Side-chain substitutions in a minibinder against an Escherichia cytoplasmic protein

A glutamate near the C-terminus stands out on this target, a cytoplasmic protein from Escherichia: it sits in a loop, next to a leucine, in an otherwise largely helical binding site. The binder was an 87-residue helical miniprotein. All structures and changes in binding described here were computed, and none was measured.

Target sequence: MFKDKTLAADISALMLNIGSQLDASVLYVQQACDESELNIYRSAVGEIMGRMLIDIMNPIYKQHPELKPKELN

Starting binder: DAQREEGIKAMEELAEKVKEKAKENPELADLAEGAQSLLNMLKDPESMPKSPEAKALARIIIGAAIFFAENGYPEDKVIALLEVLKN

Modelled complex:
Amino acid sequence: MFKDKTLAADISALMLNIGSQLDASVLYVQQACDESELNIYRSAVGEIMGRMLIDIMNPIYKQHPELKPKELN
Amino acid sequence: DAQREEGIKAMEELAEKVKEKAKENPELADLAEGAQSLLNMLKDPESMPKSPEAKALARIIIGAAIFFAENGYPEDKVIALLEVLKN
């Protein structure tokens, strides 16, 4: 996805940033709620993360493999 | 180190569940590959994600995997897995 490498890099960085914020929100909920509410929220966040990864991030990395974080190659 | 082994076992089980789901849903094939790659990195401490970007991607993979594994994943296993990623 995206022929232009600079655009692809910017969107990849945005996706990683959003993922980090979503992960931080799960930690906040873990500290504030019981396990039942946490599991519901973690599942909802997991679905969002899955859509980001499958539909946006992986298509970018297939087009621009050098943008994928090196440690996960 | 006991906590690290517990996290690795949790990731092993998660990766296997996603792999089974990917047999039924081809869109999950890349997620299953990502989960397996992360498991391999967790088993080799020198390969562990160190950059903020790699840690973010790893957490995205785990979050997605927990959802598509469809089992709510026991809280103690999730905690063990996330603790391995802090370093």

That glutamate, target E71, hydrogen-bonded to binder S51. Binder helix 3 supplied much of the interface, setting I60 in a hydrophobic patch and pairing R59 with target D23, while helices 2 and 4 added salt bridges. Each mutant was compared with the parent sequence, meaning the best design at that point.

Mutant 1. Computed for I60→W + F67→K: much weaker binding to the target. On binder helix 3, I60 had nestled among target L16, G19, M49, L53 and M57, while F67 lay against target S43, G46 and E47. The mutant could not be placed reliably on the target. Tryptophan may have been too bulky and lysine a poor replacement for a flat ring, but their effects could not be separated.

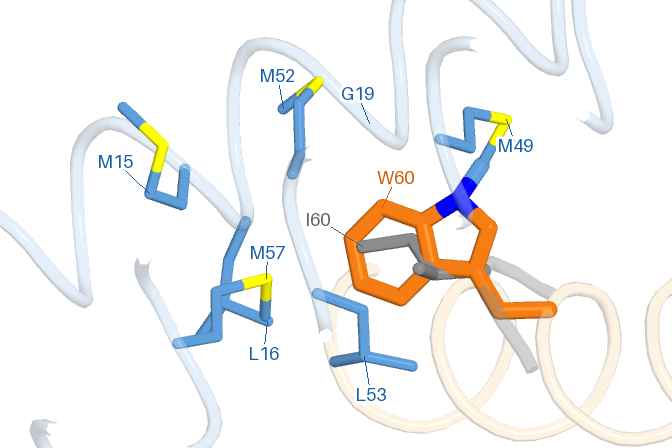
I60→W with target L16, M49, L53 and M57, showing the old side chain in gray, the new one in orange and target residues in blue. Dashes in these pictures mark polar contacts in a single prediction; the text counts only contacts that most of the models share.

Mutant 2. In silico, D30→Y + L57→Y lowered affinity for the target. Binder position 30, on helix 2, traded a salt bridge with target K62 for packing against N58. On helix 3, Y57 kept leucine's contacts with target K68, P69 and L72 and also reached L16, L53, M57 and Y61. However, binder S51 lost its backbone hydrogen bond to target E71, suggesting that the larger ring disturbed the fit against the loop.

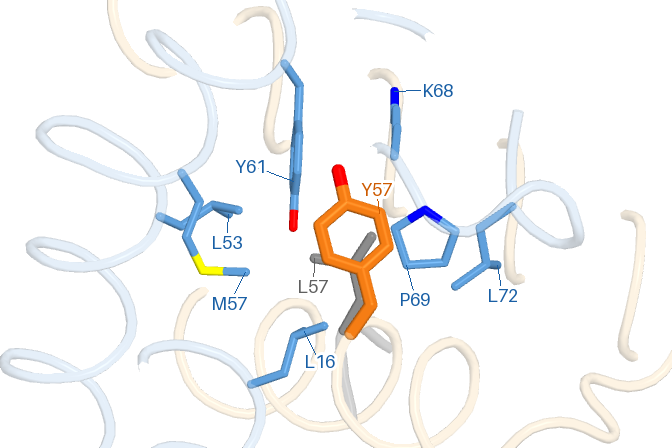
L57→Y among target L16, L53, M57, Y61, K68, P69 and L72.

Mutant 3. The G34→Q + I79→N variant was predicted to bind more strongly than the parent sequence. On helix 2, glycine had made no lasting contact, whereas Q34 rested against target L53 and hydrogen-bonded to N58. On helix 4, isoleucine had only grazed target Q30, and N79 formed a hydrogen bond with it. Amides can both donate and accept hydrogen bonds, which probably suited these amide partners. Both substitutions were carried forward.

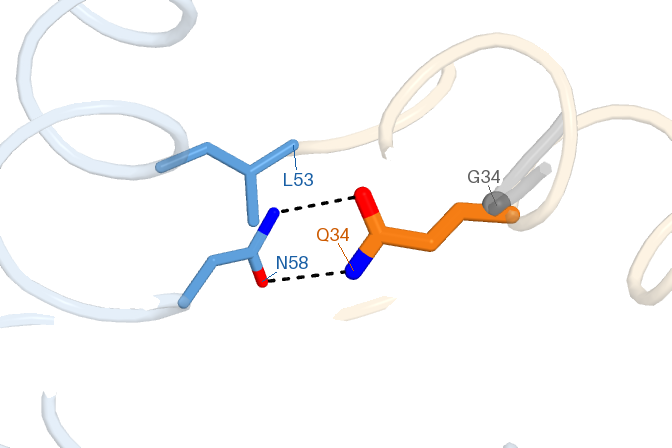
G34→Q beside target L53 and N58.

Mutant 4. The takeaway for M48→L + F68→Y was that modelled binding improved. Y68, on helix 3, preserved the ring's packing against target I54 and added a hydrogen bond to R51. Loop residue 48 went from brushing target E71 to having no stable contact, and binder E75 exchanged a hydrogen bond with target Q30 for packing against R42. The new hydroxyl seemed the likelier contributor, though it was not tested alone. Both substitutions were kept.

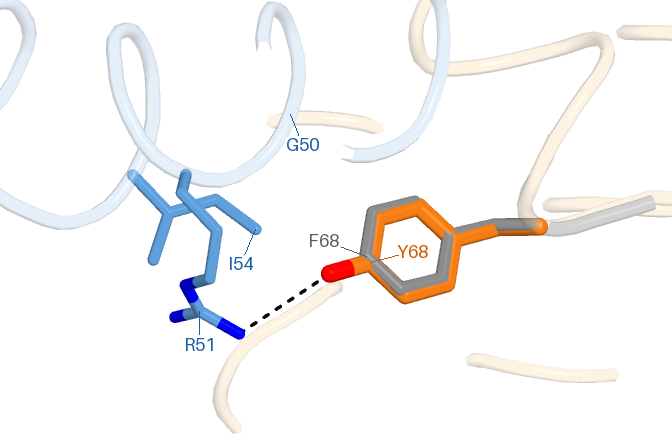
F68→Y with target G50, R51 and I54.

Mutant 5. The P49→H + A58→L variant looked, in the prediction, like a far worse binder than the parent sequence. Loop position 49 only skimmed target E71 with either side chain, while L58 on helix 3 made fuller contact with target L72 than alanine had. Binder K50 and S51 both lost their backbone hydrogen bonds to target E71. Removing the rigid proline may have reshaped the loop, or the leucine may have pushed the partners apart.

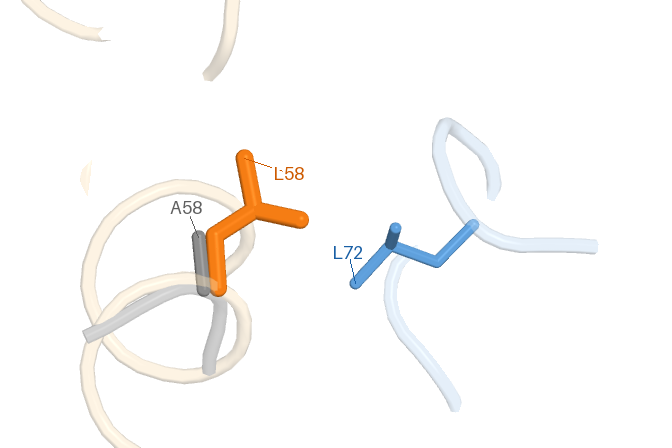
A58→L next to target L72.

Mutant 6. When we introduced E27→Q + G72→Y, what we saw was looser predicted binding. Neutralizing position 27 on helix 2 removed an unfavorable approach to target D55, but also the salt bridge to R51. Y72, in a binder loop, hydrogen-bonded to target E35 and leaned on N39, while nearby binder E75 lost its salt bridge to target R42. The lost charge pairs plausibly outweighed the new contacts.

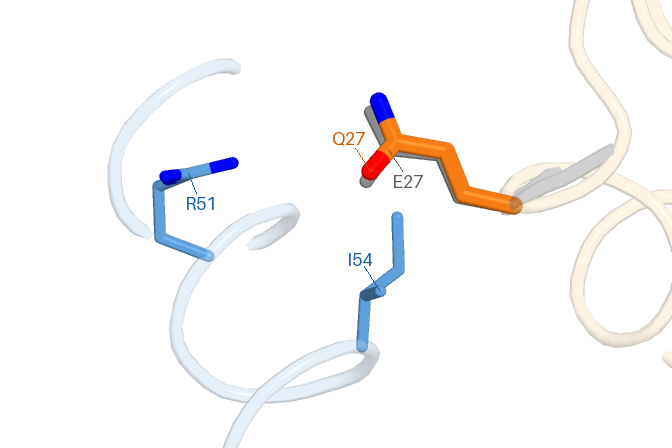
E27→Q with target R51 and I54.

Mutant 7. Computed for A58→T + I60→F: far weaker binding. On helix 3, T58 pressed against target L72, and F60 added target M15 and M52 to isoleucine's partners. On helix 2, however, E27 lost its salt bridge to target R51 and Q34 came off target L53. As with tryptophan, an aromatic ring at position 60 may have been too large for the binder to seat properly.

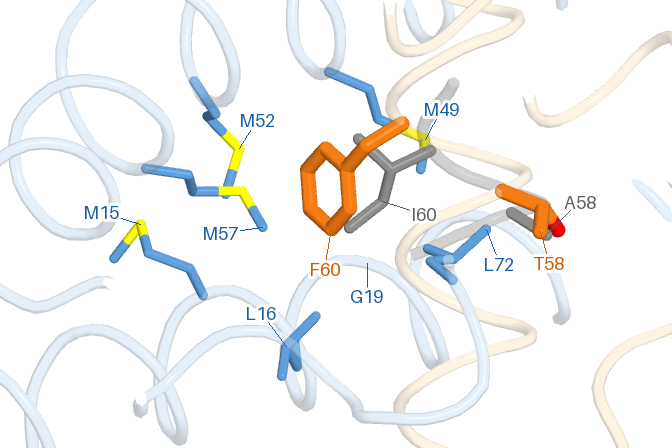
I60→F + A58→T with target M15, L16, M49, M52, M57 and L72.

Mutant 8. In silico, M41→L + F67→Y raised affinity for the target. L41 on helix 2 retained methionine's contact with target L72 but no longer lay against E71. Y67 stayed over target G46 and E47 and gained a hydrogen bond to E47. A glycine leaves room for a ring on a helix surface, and the adjacent carboxylate is a natural partner for a hydroxyl. Both substitutions entered the parent sequence.

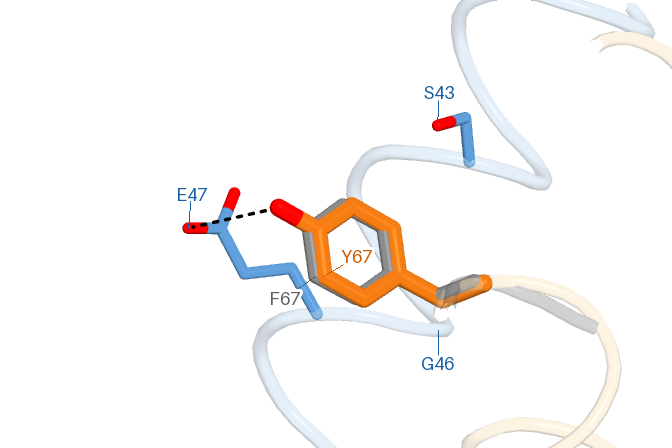
F67→Y beside target S43, G46 and E47.

Mutant 9. The L41→M + N79→I variant, which restored two starting residues, was predicted to bind less strongly than the parent sequence. M41 touched target E71 again as well as L72, while I79 gave up the hydrogen bond to target Q30. Binder E75 also stopped packing against target R42. This supported at least one of the earlier substitutions, without showing which.

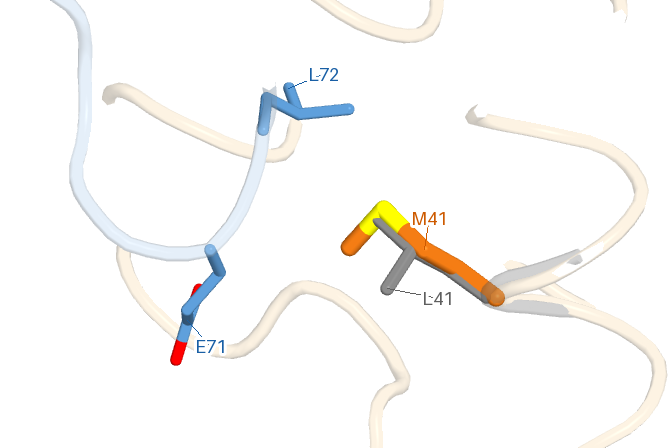
L41→M with target E71 and L72.

Mutant 10. For L38→I + R59→K, the takeaway was that computed binding deteriorated. Binder position 38, on helix 2, remained in marginal contact with target L72, and K59 kept arginine's packing and salt bridge with target D23. These local contacts did not explain the result. Farther away, binder E75 lost its salt bridge to target R42 and bonded to Q30, so a subtle shift may have been responsible.

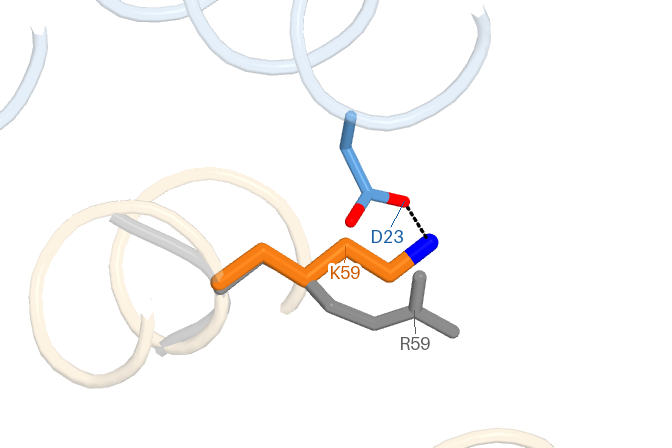
R59→K next to target D23.

Mutant 11. The L41→M + I66→V variant looked like a worse binder than the parent sequence when modelled. M41 again added contact with target E71. On helix 3, I66 had rested against target R42, which the shorter valine scarcely reached. Arginine's hydrocarbon stem offers a packing surface, so losing it may have mattered, although the methionine could also have contributed.

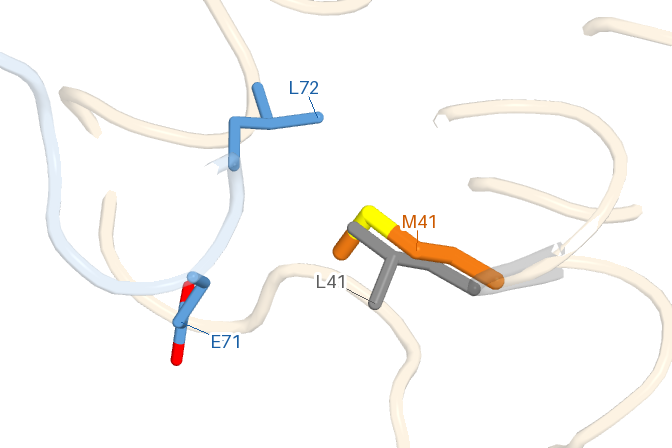
L41→M alongside target E71 and L72.

Mutant 12. With E13→V + N79→I introduced, we saw much looser predicted binding. Position 13, on helix 1, had no persistent target contact before or after, and I79 lost the bond to target Q30. The binder also shifted: its E27 and D30 lost their salt bridges to target R51 and K62, and its K77 came near the like-charged R51. I79 had not caused this in mutant 9, so an indirect effect of V13 on the fold seemed possible.

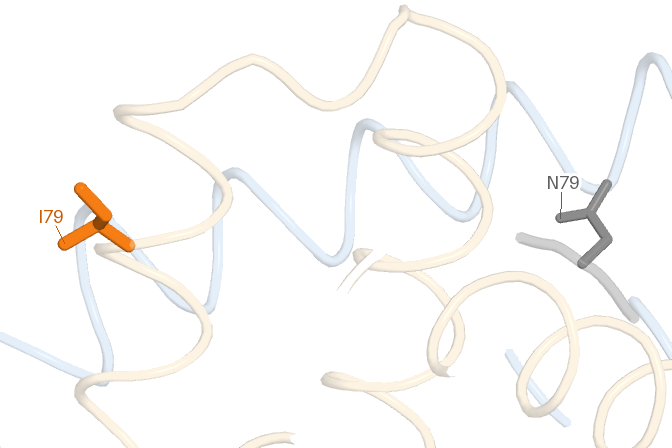
N79→I, with the old binder overlaid on the new pose and no target residue near enough to draw.

Mutant 13. Computed for R59→G + Y67→L: much weaker binding to the target. Glycine gave up the packing and salt bridge with target D23, and its flexibility may also have destabilized helix 3. L67 still covered target G46 and E47 but could not form tyrosine's hydrogen bond. The helix thus lost polar attachments at both positions.

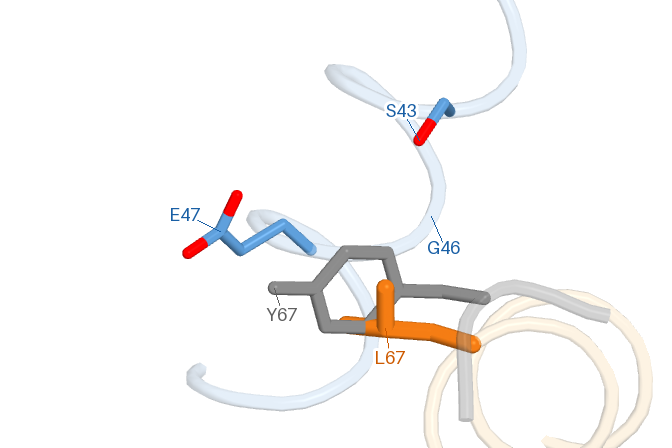
Y67→L with target S43, G46 and E47.

Mutant 14. In silico, E27→V + I66→W sharply lowered affinity. V27 lost the salt bridge to target R51 and merely brushed I54. W66 spread across target R42 and S43, while binder E75 lost both its packing and its salt bridge with R42. The indole may have crowded out that charge pair in exchange for less useful contact.

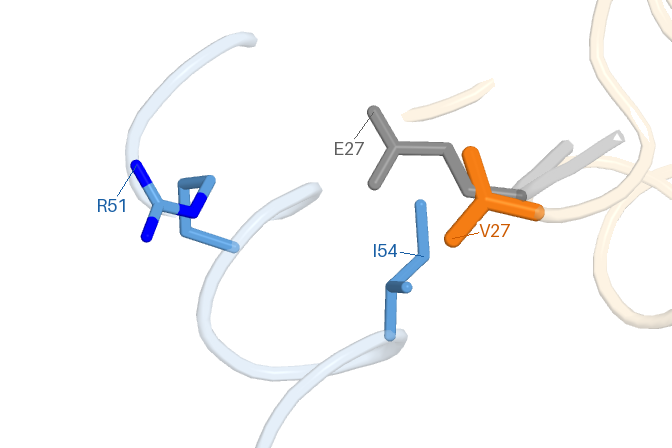
E27→V near target R51 and I54.

Mutant 15. The K50→R + A54→F variant was predicted to bind less strongly than the parent sequence. Loop residue 50 lost its backbone hydrogen bond to target E71, and position 54 on helix 3 switched from target E71 to L72. Binder S51 also let go of E71, and binder E53 left target P69. Because backbone bonding needs no particular side chain, the bulky F54 seemed the likelier cause.

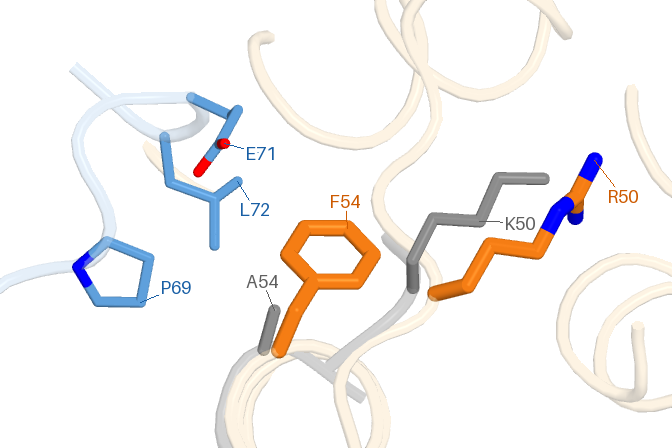
A54→F + K50→R with target P69, E71 and L72.

Mutant 16. The takeaway for E75→D + N79→S was that modelled binding declined. Both helix 4 side chains became shorter. S79 still hydrogen-bonded to target Q30, but D75 lost glutamate's packing against target L38 and R42 and its salt bridge to R42, only grazing N39. Aspartate apparently had the charge without the reach.

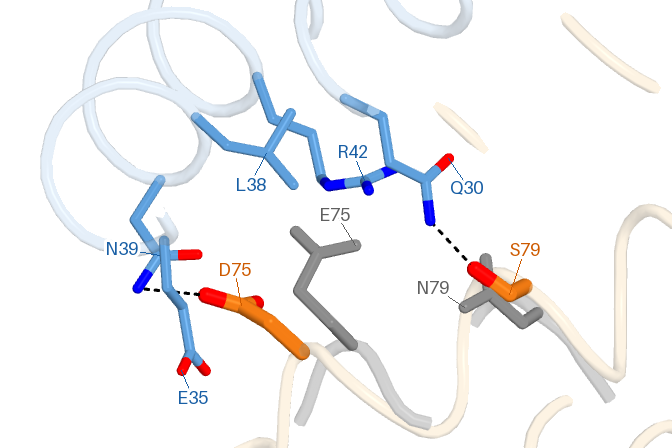
E75→D + N79→S with target Q30, E35, L38, N39 and R42.

Mutant 17. The A54→R + N79→H variant looked, by computation, like a far worse binder than the parent sequence. R54 gained a salt bridge to target E71 and contact with P69, but binder S51 lost its hydrogen bonds to E71 and binder E53 lost P69. H79 no longer held target Q30. The loop losses echoed those with F54, suggesting that a large residue here displaced its neighbors even when its charge was complementary.

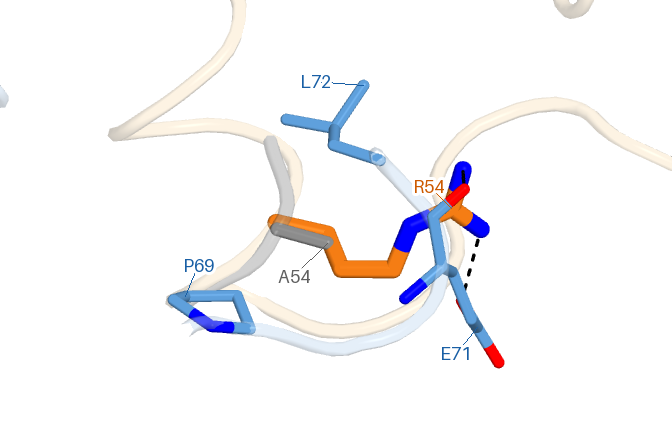
A54→R beside target P69, E71 and L72.

The best design overall was mutant 8, carrying G34→Q + M41→L + M48→L + F67→Y + F68→Y + I79→N. Its predicted binding was far better than that of the starting design.

Final binder: DAQREEGIKAMEELAEKVKEKAKENPELADLAEQAQSLLNLLKDPESLPKSPEAKALARIIIGAAIYYAENGYPEDKVNALLEVLKN

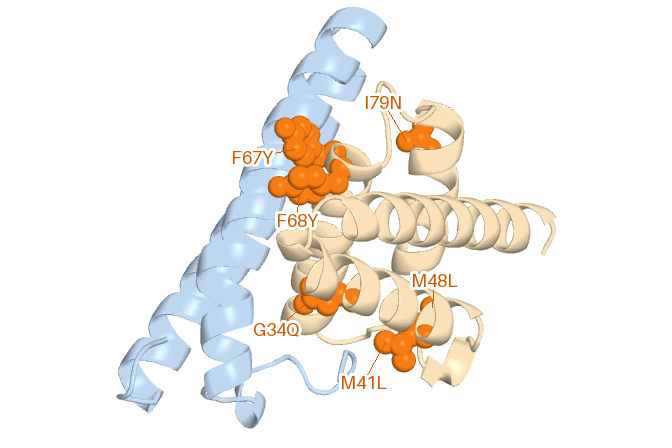
The whole final complex, with the target in pale blue, the binder in pale orange and side chains that differ from the start as orange spheres.

For this target, the predictions favored a hydrophobic center of moderate bulk surrounded by well-matched polar groups, although paired substitutions left individual contributions uncertain. At the center, that meant binder I60 in the patch around target L16, M49 and L53, with leucines at binder 41 and 57 against target L72. Around it, they favored tyrosines at binder 67 and 68, bonding to target E47 and R51, and amides at binder 34 and 79, bonding to target N58 and Q30.

They also favored keeping the salt bridges from binder E27, D30, R59 and E75 to target R51, K62, D23 and R42, respectively, with binder I66 resting against R42. Near target E71, the preferred arrangement was alanines at binder 54 and 58 and an undisturbed loop from P49 to S51.

The changes to avoid, by these predictions, were aromatic rings at binder 57 or 60, large residues at 54, a shorter acid at 75, and loss of charge at 27, 30 or 59. Larger side chains often touched more of the target, yet predicted binding fell when existing hydrogen bonds and salt bridges were traded for that extra packing.